Substitutions in an antibody Fv modeled against Cytochrome B

The target is Cytochrome B, possibly a single domain of it, and the binder is an antibody Fv. The site is a helical surface that mixes acidic and basic side chains with small hydrophobic patches. All structures and binding outcomes here are computed predictions, not measurements.

Target sequence: MIKKTLSTLCLSAIITLSSGVVGAADLEQNMKTLGKNYKAFNQANTQQEALTALNNMQVAAVDAKTATPHSLHGLAKTDAKVQGYQAELDKLIAGIQESKTLVQDNKLAEAKVAGKKLAEIKDEGHQLYK

Starting Fv: VH: EVQLVQSGAEVKKPGASVKVSCKASGYTVNGSISYWVRQAPGQGLEWIGEIISVVNKTNFNEKFKSRATLTVDTSTSTAYLELSSLRSEDTAVYYCARGYLYEYWGQGTLVTVSS VL: DIQMTQSPSSLSASVGDRVTITCKASQNVNNRLAWFQQKPGKAPKGLIRSASTLQSGVPSRFSGSGSGTDFTLTISSLQPEDFATYYCQQSLSFPYTFGQGTKVEIK

Co-folded model of the target and the binder:
Amino acid sequence: MIKKTLSTLCLSAIITLSSGVVGAADLEQNMKTLGKNYKAFNQANTQQEALTALNNMQVAAVDAKTATPHSLHGLAKTDAKVQGYQAELDKLIAGIQESKTLVQDNKLAEAKVAGKKLAEIKDEGHQLYK
Amino acid sequence: EVQLVQSGAEVKKPGASVKVSCKASGYTVNGSISYWVRQAPGQGLEWIGEIISVVNKTNFNEKFKSRATLTVDTSTSTAYLELSSLRSEDTAVYYCARGYLYEYWGQGTLVTVSS
Amino acid sequence: DIQMTQSPSSLSASVGDRVTITCKASQNVNNRLAWFQQKPGKAPKGLIRSASTLQSGVPSRFSGSGSGTDFTLTISSLQPEDFATYYCQQSLSFPYTFGQGTKVEIK
Repeated sequence: MIKKTLSTLCLSAIITLSSGVVGAADLEQNMKTLGKNYKAFNQANTQQEALTALNNMQVAAVDAKTATPHSLHGLAKTDAKVQGYQAELDKLIAGIQESKTLVQDNKLAEAKVAGKKLAEIKDEGHQLYK
Repeated sequence: EVQLVQSGAEVKKPGASVKVSCKASGYTVNGSISYWVRQAPGQGLEWIGEIISVVNKTNFNEKFKSRATLTVDTSTSTAYLELSSLRSEDTAVYYCARGYLYEYWGQGTLVTVSS
Repeated sequence: DIQMTQSPSSLSASVGDRVTITCKASQNVNNRLAWFQQKPGKAPKGLIRSASTLQSGVPSRFSGSGSGTDFTLTISSLQPEDFATYYCQQSLSFPYTFGQGTKVEIK
């Protein structure tokens, strides 16, 4: 009963240590992490290697949603261009999860074919919002 | 190969609702984007909105937001557009499309709103 | 909303002609500009994304150029199957918006 109520609160210590600050440098690092792990995913020969790469991509994409790109600096969160940035990252996350599902179903080759769109979404997003 | 098949044409009276379906074959709806576009007779294309099913997010053209609902049934690979409080101006062919690159389109569903 | 204005609204051309269609955005849309082809009674088909990137399976006679507010679709040597209506669409800012269309008729 008691043990389950505290397992998630370790998150708060991690959040305060990071200070919760996300900026342009953090976005650039997230984009590098996405690219590196996309290459690792394509080179993966095992289910575990592929899932590790895709999980790292997912973490980076989720973290990027907390960033403000230089091109959108000063705009309100409700601005249609800011919402477009969020929508592009949501589409990337969805594509990563599609590939993860295929890898988990032991369909690594099919996952790599489906994953080709991930590079396009990432590269277009980087060019658009850098 | 992905194919999108939409439900058949509908005739509605003003004030009614319509629900258009868009079934995909050979493609999972999870992790995909589905969008809806309409075309009034003799007119151009109008974006209604999109749904990103895996993250349960919808984005609407504000013009339709109060009257439109986008849903996806992942077990049947079917996307739905429901449009309520129909007016004669809603007479159009309604298209679904899927994929980040708009790779796949349904055949269109004519909705006619008349008294 | 960002308005997209196409020119011309219609044109007639012969097989083999070079056809140019323009699209002007009321605001900067960066490179978030797509081109679609629609034949009578059919759904639209994507041709160009990100202003200049050809979609898979689209003939190389189609090309796109431009950025910001001014964009061009070019068909280098018009073929009989190319008569259709062409639409641009911006996807930078909600709502995504289409141009009014350009009808290409073959003489």

Binder residues carry the prefix H: (heavy chain) or L: (light chain), and target residues carry none. Numbering is sequential along each chain and follows no antibody scheme.

In the starting model, target Lys91 is surrounded by H:Ile33, H:Glu50, H:Ile52 and H:Tyr100. CDR-H2 lies along the stretch from Asp90 to Gln97, while light-chain arginines meet Glu88, Glu120 and Glu124. Each step makes one substitution in the best design so far, called the incumbent, and only improvements are carried forward.

Step 1. Relative to the incumbent, L:p.Arg49Lys is predicted to leave complex formation unaffected. This framework arginine forms salt bridges with Glu120 and Glu124, whereas lysine keeps only the first. The second bridge therefore seems dispensable. The incumbent retains arginine.

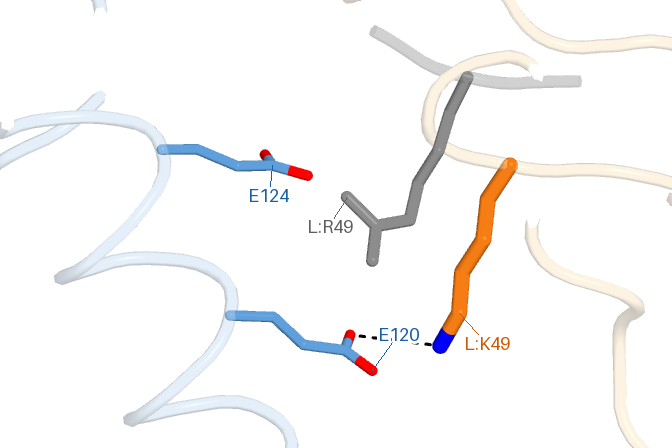
L:p.Arg49Lys beside Glu120 and Glu124, with the old side chain in gray, the new one in orange and target residues in blue. Each close-up shows one of several predicted models, with close polar atoms joined by dashes; the text goes by what most predictions agree on, which may be fewer bonds.

Step 2. For H:p.Glu50Tyr, predicted binding moves in neither direction. A CDR-H2 salt bridge to Lys91 gives way to tyrosine packing against the same lysine. L:Arg32 also comes close to the like charge of Lys91, and H:Tyr100 stops packing against Glu88. The new packing may offset these costs, but glutamate stays.

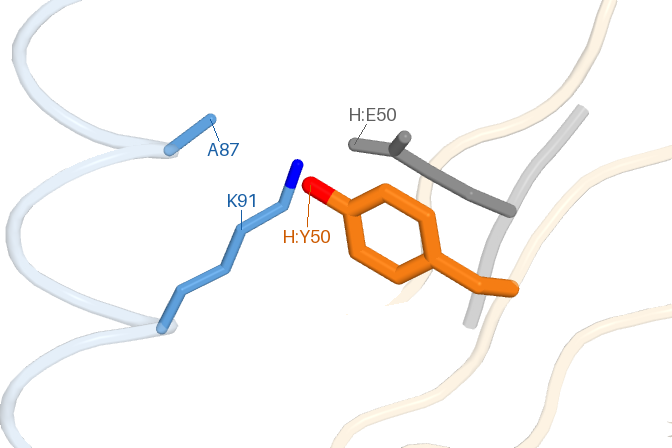
H:p.Glu50Tyr with target Ala87 and Lys91.

Step 3. If H:p.Ile52Asp is introduced, the predicted verdict for binding is severe impairment. The CDR-H2 isoleucine rests against Asp90 and Lys91. The variant cannot be placed reliably on the target, so its contacts are unknown. Lost nonpolar packing and repulsion from Asp90 are plausible causes.

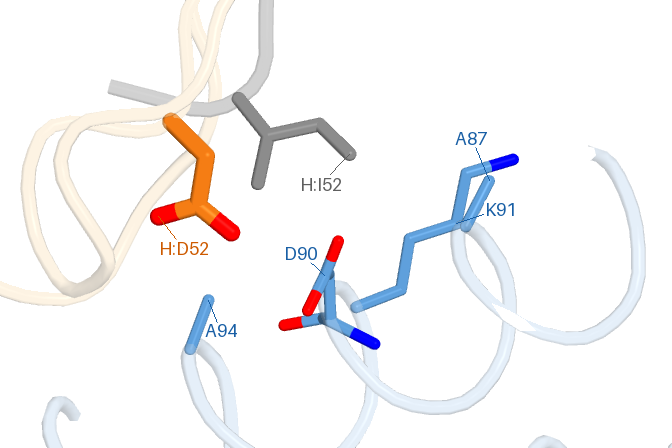
H:p.Ile52Asp with target Ala87, Asp90, Lys91 and Ala94.

Step 4. When H:p.Gly31Phe is modeled, the complex is essentially unaffected. Glycine in CDR-H1 only grazes Ala94 and Glu98, and phenylalanine only grazes Glu98, although neighboring H:Ser32 gains packing there. The ring apparently finds little surface to cover and is not kept.

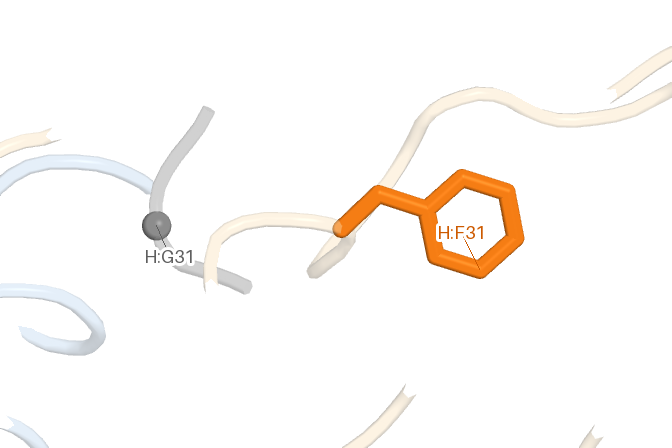
H:p.Gly31Phe, with the old binder laid onto the new pose and no target residue close enough to draw.

Step 5. Following H:p.Val54Thr, the Fv is predicted to bind more strongly. Valine in CDR-H2 lies against Ala94 and Gln97. Threonine, similar in shape, keeps the Ala94 contact and forms a hydrogen bond to Gln97, which may account for the gain. This variant becomes the incumbent.

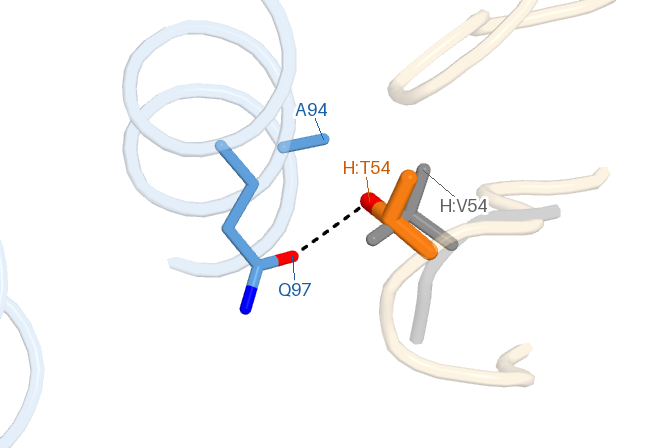
H:p.Val54Thr with target Ala94 and Gln97.

Step 6. Carrying H:p.Leu101Tyr, the Fv improves on the incumbent in predicted binding. Leucine in CDR-H3 makes marginal contact with Glu120, and tyrosine brushes both Glu120 and Glu124, while L:Arg49 loses its bridge to Glu124. A hydroxyl-bearing ring may suit this acidic patch better than leucine does, but such light contacts do not explain the gain. The substitution is carried forward.

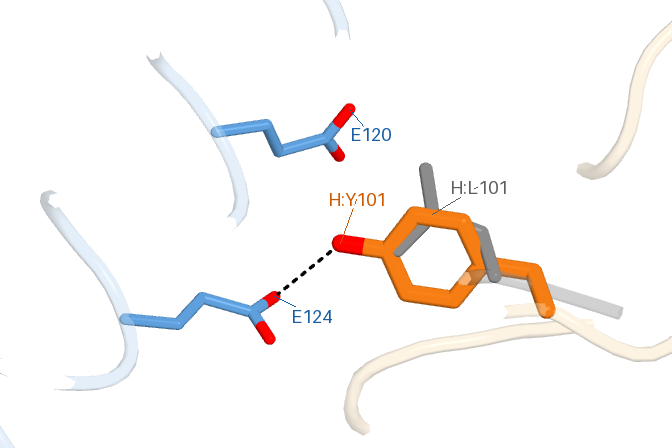
H:p.Leu101Tyr with target Glu120 and Glu124.

Step 7. Relative to the incumbent, H:p.Val55Thr seems to leave modeled complex formation unchanged. The CDR-H2 valine sits against Asp90 and Ile93, whereas threonine holds no persistent contact. H:Lys57 gains packing against Asp90, perhaps in compensation, and L:Phe94 loses its packing against Gln83. Valine remains.

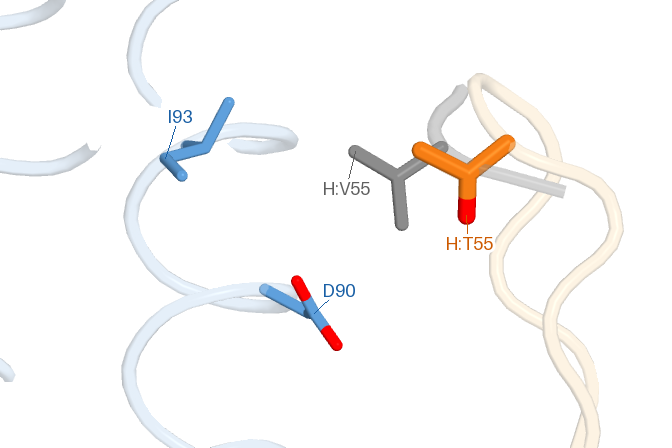
H:p.Val55Thr with target Asp90 and Ile93.

Step 8. For H:p.Tyr100Phe, the direction of predicted binding is downward. Either ring at this CDR-H3 position packs against Glu88, Lys91 and Ile121, but only tyrosine donates a hydrogen bond to Glu88. That bond appears to be worth more than the contact H:Tyr101 gains with Ile121, and tyrosine is retained.

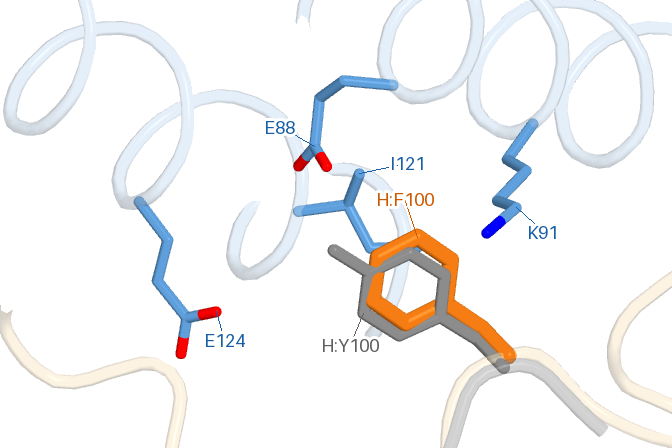
H:p.Tyr100Phe with target Glu88, Lys91, Ile121 and Glu124.

Step 9. If L:p.Ser50Asp is introduced, binding is expected to be impaired. Serine in CDR-L2 forms a hydrogen bond with Glu124. Aspartate instead puts a negative charge beside that carboxylate, probably turning attraction into repulsion. The incumbent stands.

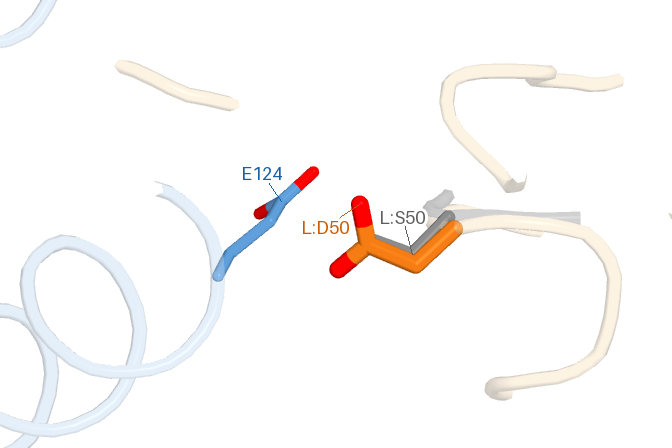
L:p.Ser50Asp with target Glu124.

Step 10. When H:p.Tyr35Gln is modeled, the complex is destabilized. This CDR-H1 tyrosine only just reaches Lys91, and glutamine makes no lasting target contact. So small a change hardly explains the result, though the ring may support neighboring binder side chains. The substitution is discarded.

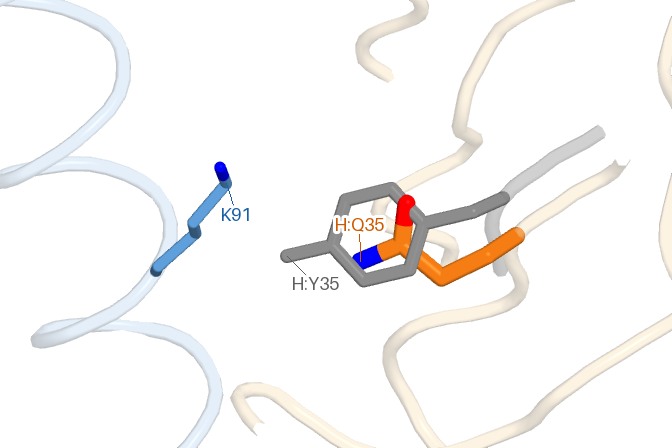
H:p.Tyr35Gln with target Lys91.

Step 11. Following H:p.Thr54Val, the Fv is predicted to bind more strongly. In the current incumbent, threonine packs against Ala94 but no longer shows its hydrogen bond to Gln97. Valine covers Ile93, Ala94 and Gln97, and H:Ile33 gains contact with Ala94. This reversal of step 5 becomes the incumbent. Because each direction has been favored once, the preference may reflect the arrival of H:Tyr101 or variation between models.

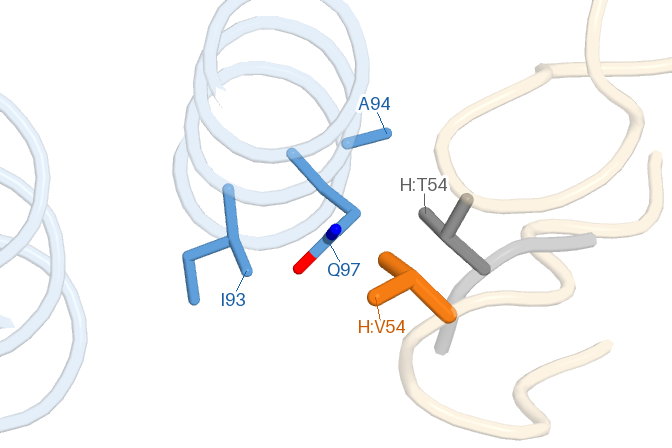
H:p.Thr54Val with target Ile93, Ala94 and Gln97.

Step 12. Carrying L:p.Phe94His, the Fv falls below the incumbent in predicted binding. Phenylalanine in CDR-L3 rests on Ala87, while histidine merely skims Ala87 and Lys91. The smaller, more polar ring is probably a poorer cover for the alanine methyl group and is not adopted.

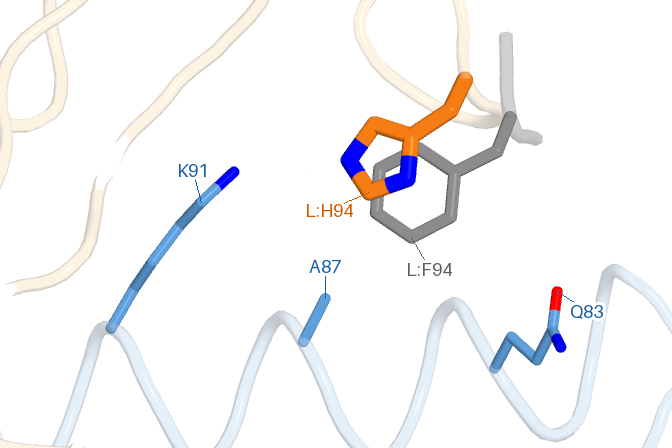
L:p.Phe94His with target Gln83, Ala87 and Lys91.

Step 13. Relative to the incumbent, L:p.Tyr96Leu is predicted to disfavor complex formation. The CDR-L3 tyrosine forms a hydrogen bond with Lys91. Leucine, shorter and without a hydroxyl, has no consistent target contact, and H:Val54 also loses its packing against Ile93. The missing bond is a likely cause, and tyrosine stays.

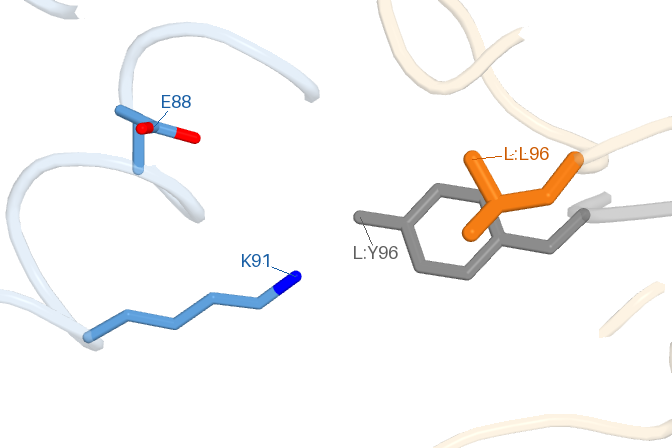
L:p.Tyr96Leu with target Glu88 and Lys91.

Step 14. If L:p.Ser50Asp is introduced again, now alongside H:Val54, the predicted verdict is severe impairment of binding. As in step 9, a like charge replaces the hydrogen bond to Glu124. This time the L:Arg32 bridge to Glu124 and the H:Ile33 contact with Ala94 also disappear, as does a hydrogen bond that H:Tyr101 now makes to Glu120 in the incumbent. These wider losses may explain the larger penalty. Serine is retained.

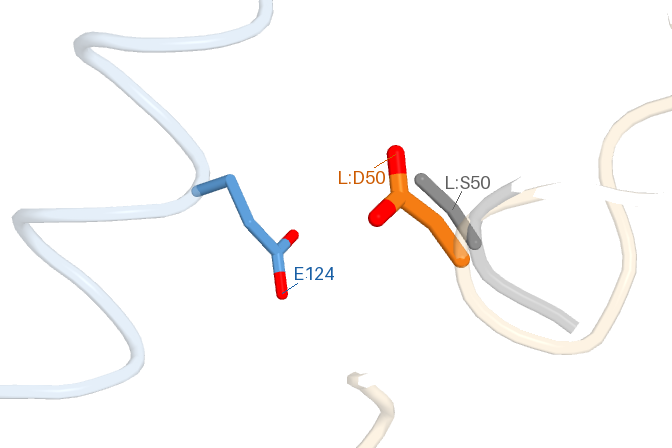
L:p.Ser50Asp beside target Glu124.

Step 15. For H:p.Lys57Ile, predicted binding moves downward. Both residues at this CDR-H2 position make only glancing contact with Asp90, so the contacts offer no explanation. Lysine, which is kept, may provide longer-range attraction to the acidic side chain.

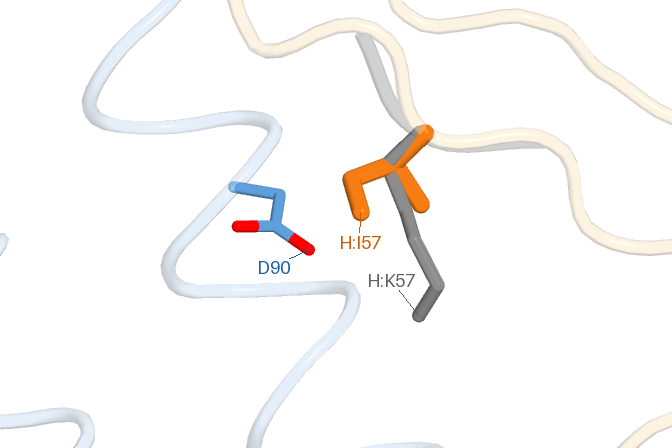
H:p.Lys57Ile with target Asp90.

Step 16. When H:p.Ile52Thr is modeled, the complex is destabilized. Isoleucine's packing against Asp90 and Lys91 dwindles to light contact with those residues and Ala94, and H:Ile33 no longer packs against Ala94. Together with step 3, this suggests that the position needs nonpolar bulk. Isoleucine remains.

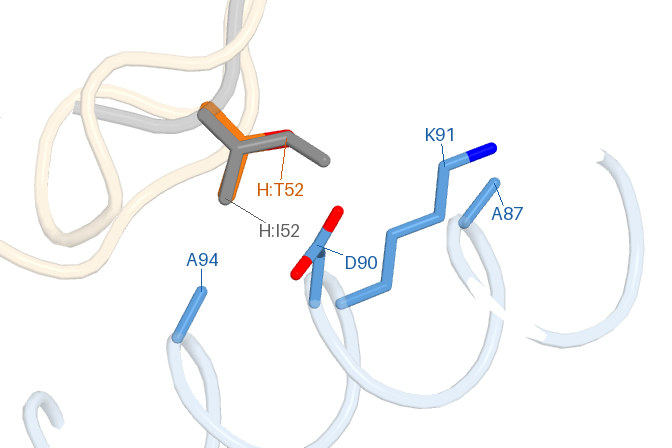
H:p.Ile52Thr with target Ala87, Asp90, Lys91 and Ala94.

The best design overall is the incumbent from step 11. Its interface is modeled with confidence, and its predicted binding is far better than that of the starting Fv. The two substitutions at H:54 cancel, leaving H:p.Leu101Tyr as the only net change.

Final Fv: VH: EVQLVQSGAEVKKPGASVKVSCKASGYTVNGSISYWVRQAPGQGLEWIGEIISVVNKTNFNEKFKSRATLTVDTSTSTAYLELSSLRSEDTAVYYCARGYYYEYWGQGTLVTVSS VL: DIQMTQSPSSLSASVGDRVTITCKASQNVNNRLAWFQQKPGKAPKGLIRSASTLQSGVPSRFSGSGSGTDFTLTISSLQPEDFATYYCQQSLSFPYTFGQGTKVEIK

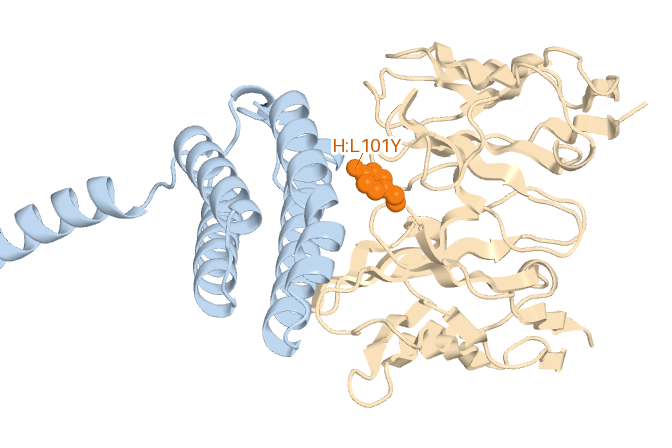
The whole final complex, with the target in pale blue, the binder in pale orange and the side chain introduced by H:p.Leu101Tyr as orange spheres.

The predictions favor a binder that meets the target's glutamates with hydrogen-bond donors and positive charges. H:Tyr100 bonds to Glu88, H:Tyr101 to Glu120 and L:Ser50 to Glu124, while L:Arg32 bridges Glu88 and Glu124. Either arginine or lysine at L:49 can pair with Glu120. Target Lys91 takes a hydrogen bond from L:Tyr96 and a salt bridge from H:Glu50, although tyrosine at H:50 serves about equally well.

Nonpolar bulk is favored at H:Ile52, against Asp90 and Lys91, and at L:Phe94, over Ala87. Small branched side chains suit H:54 and H:55, with no consistent preference between valine and threonine. The models argue against an acidic residue facing Asp90 or Glu124, against smaller polar residues at H:52 and L:94, and against removing the tyrosine hydrogen bonds to Glu88 and Lys91. They also favor keeping H:Tyr35 and H:Lys57, even though both make little direct contact with the target.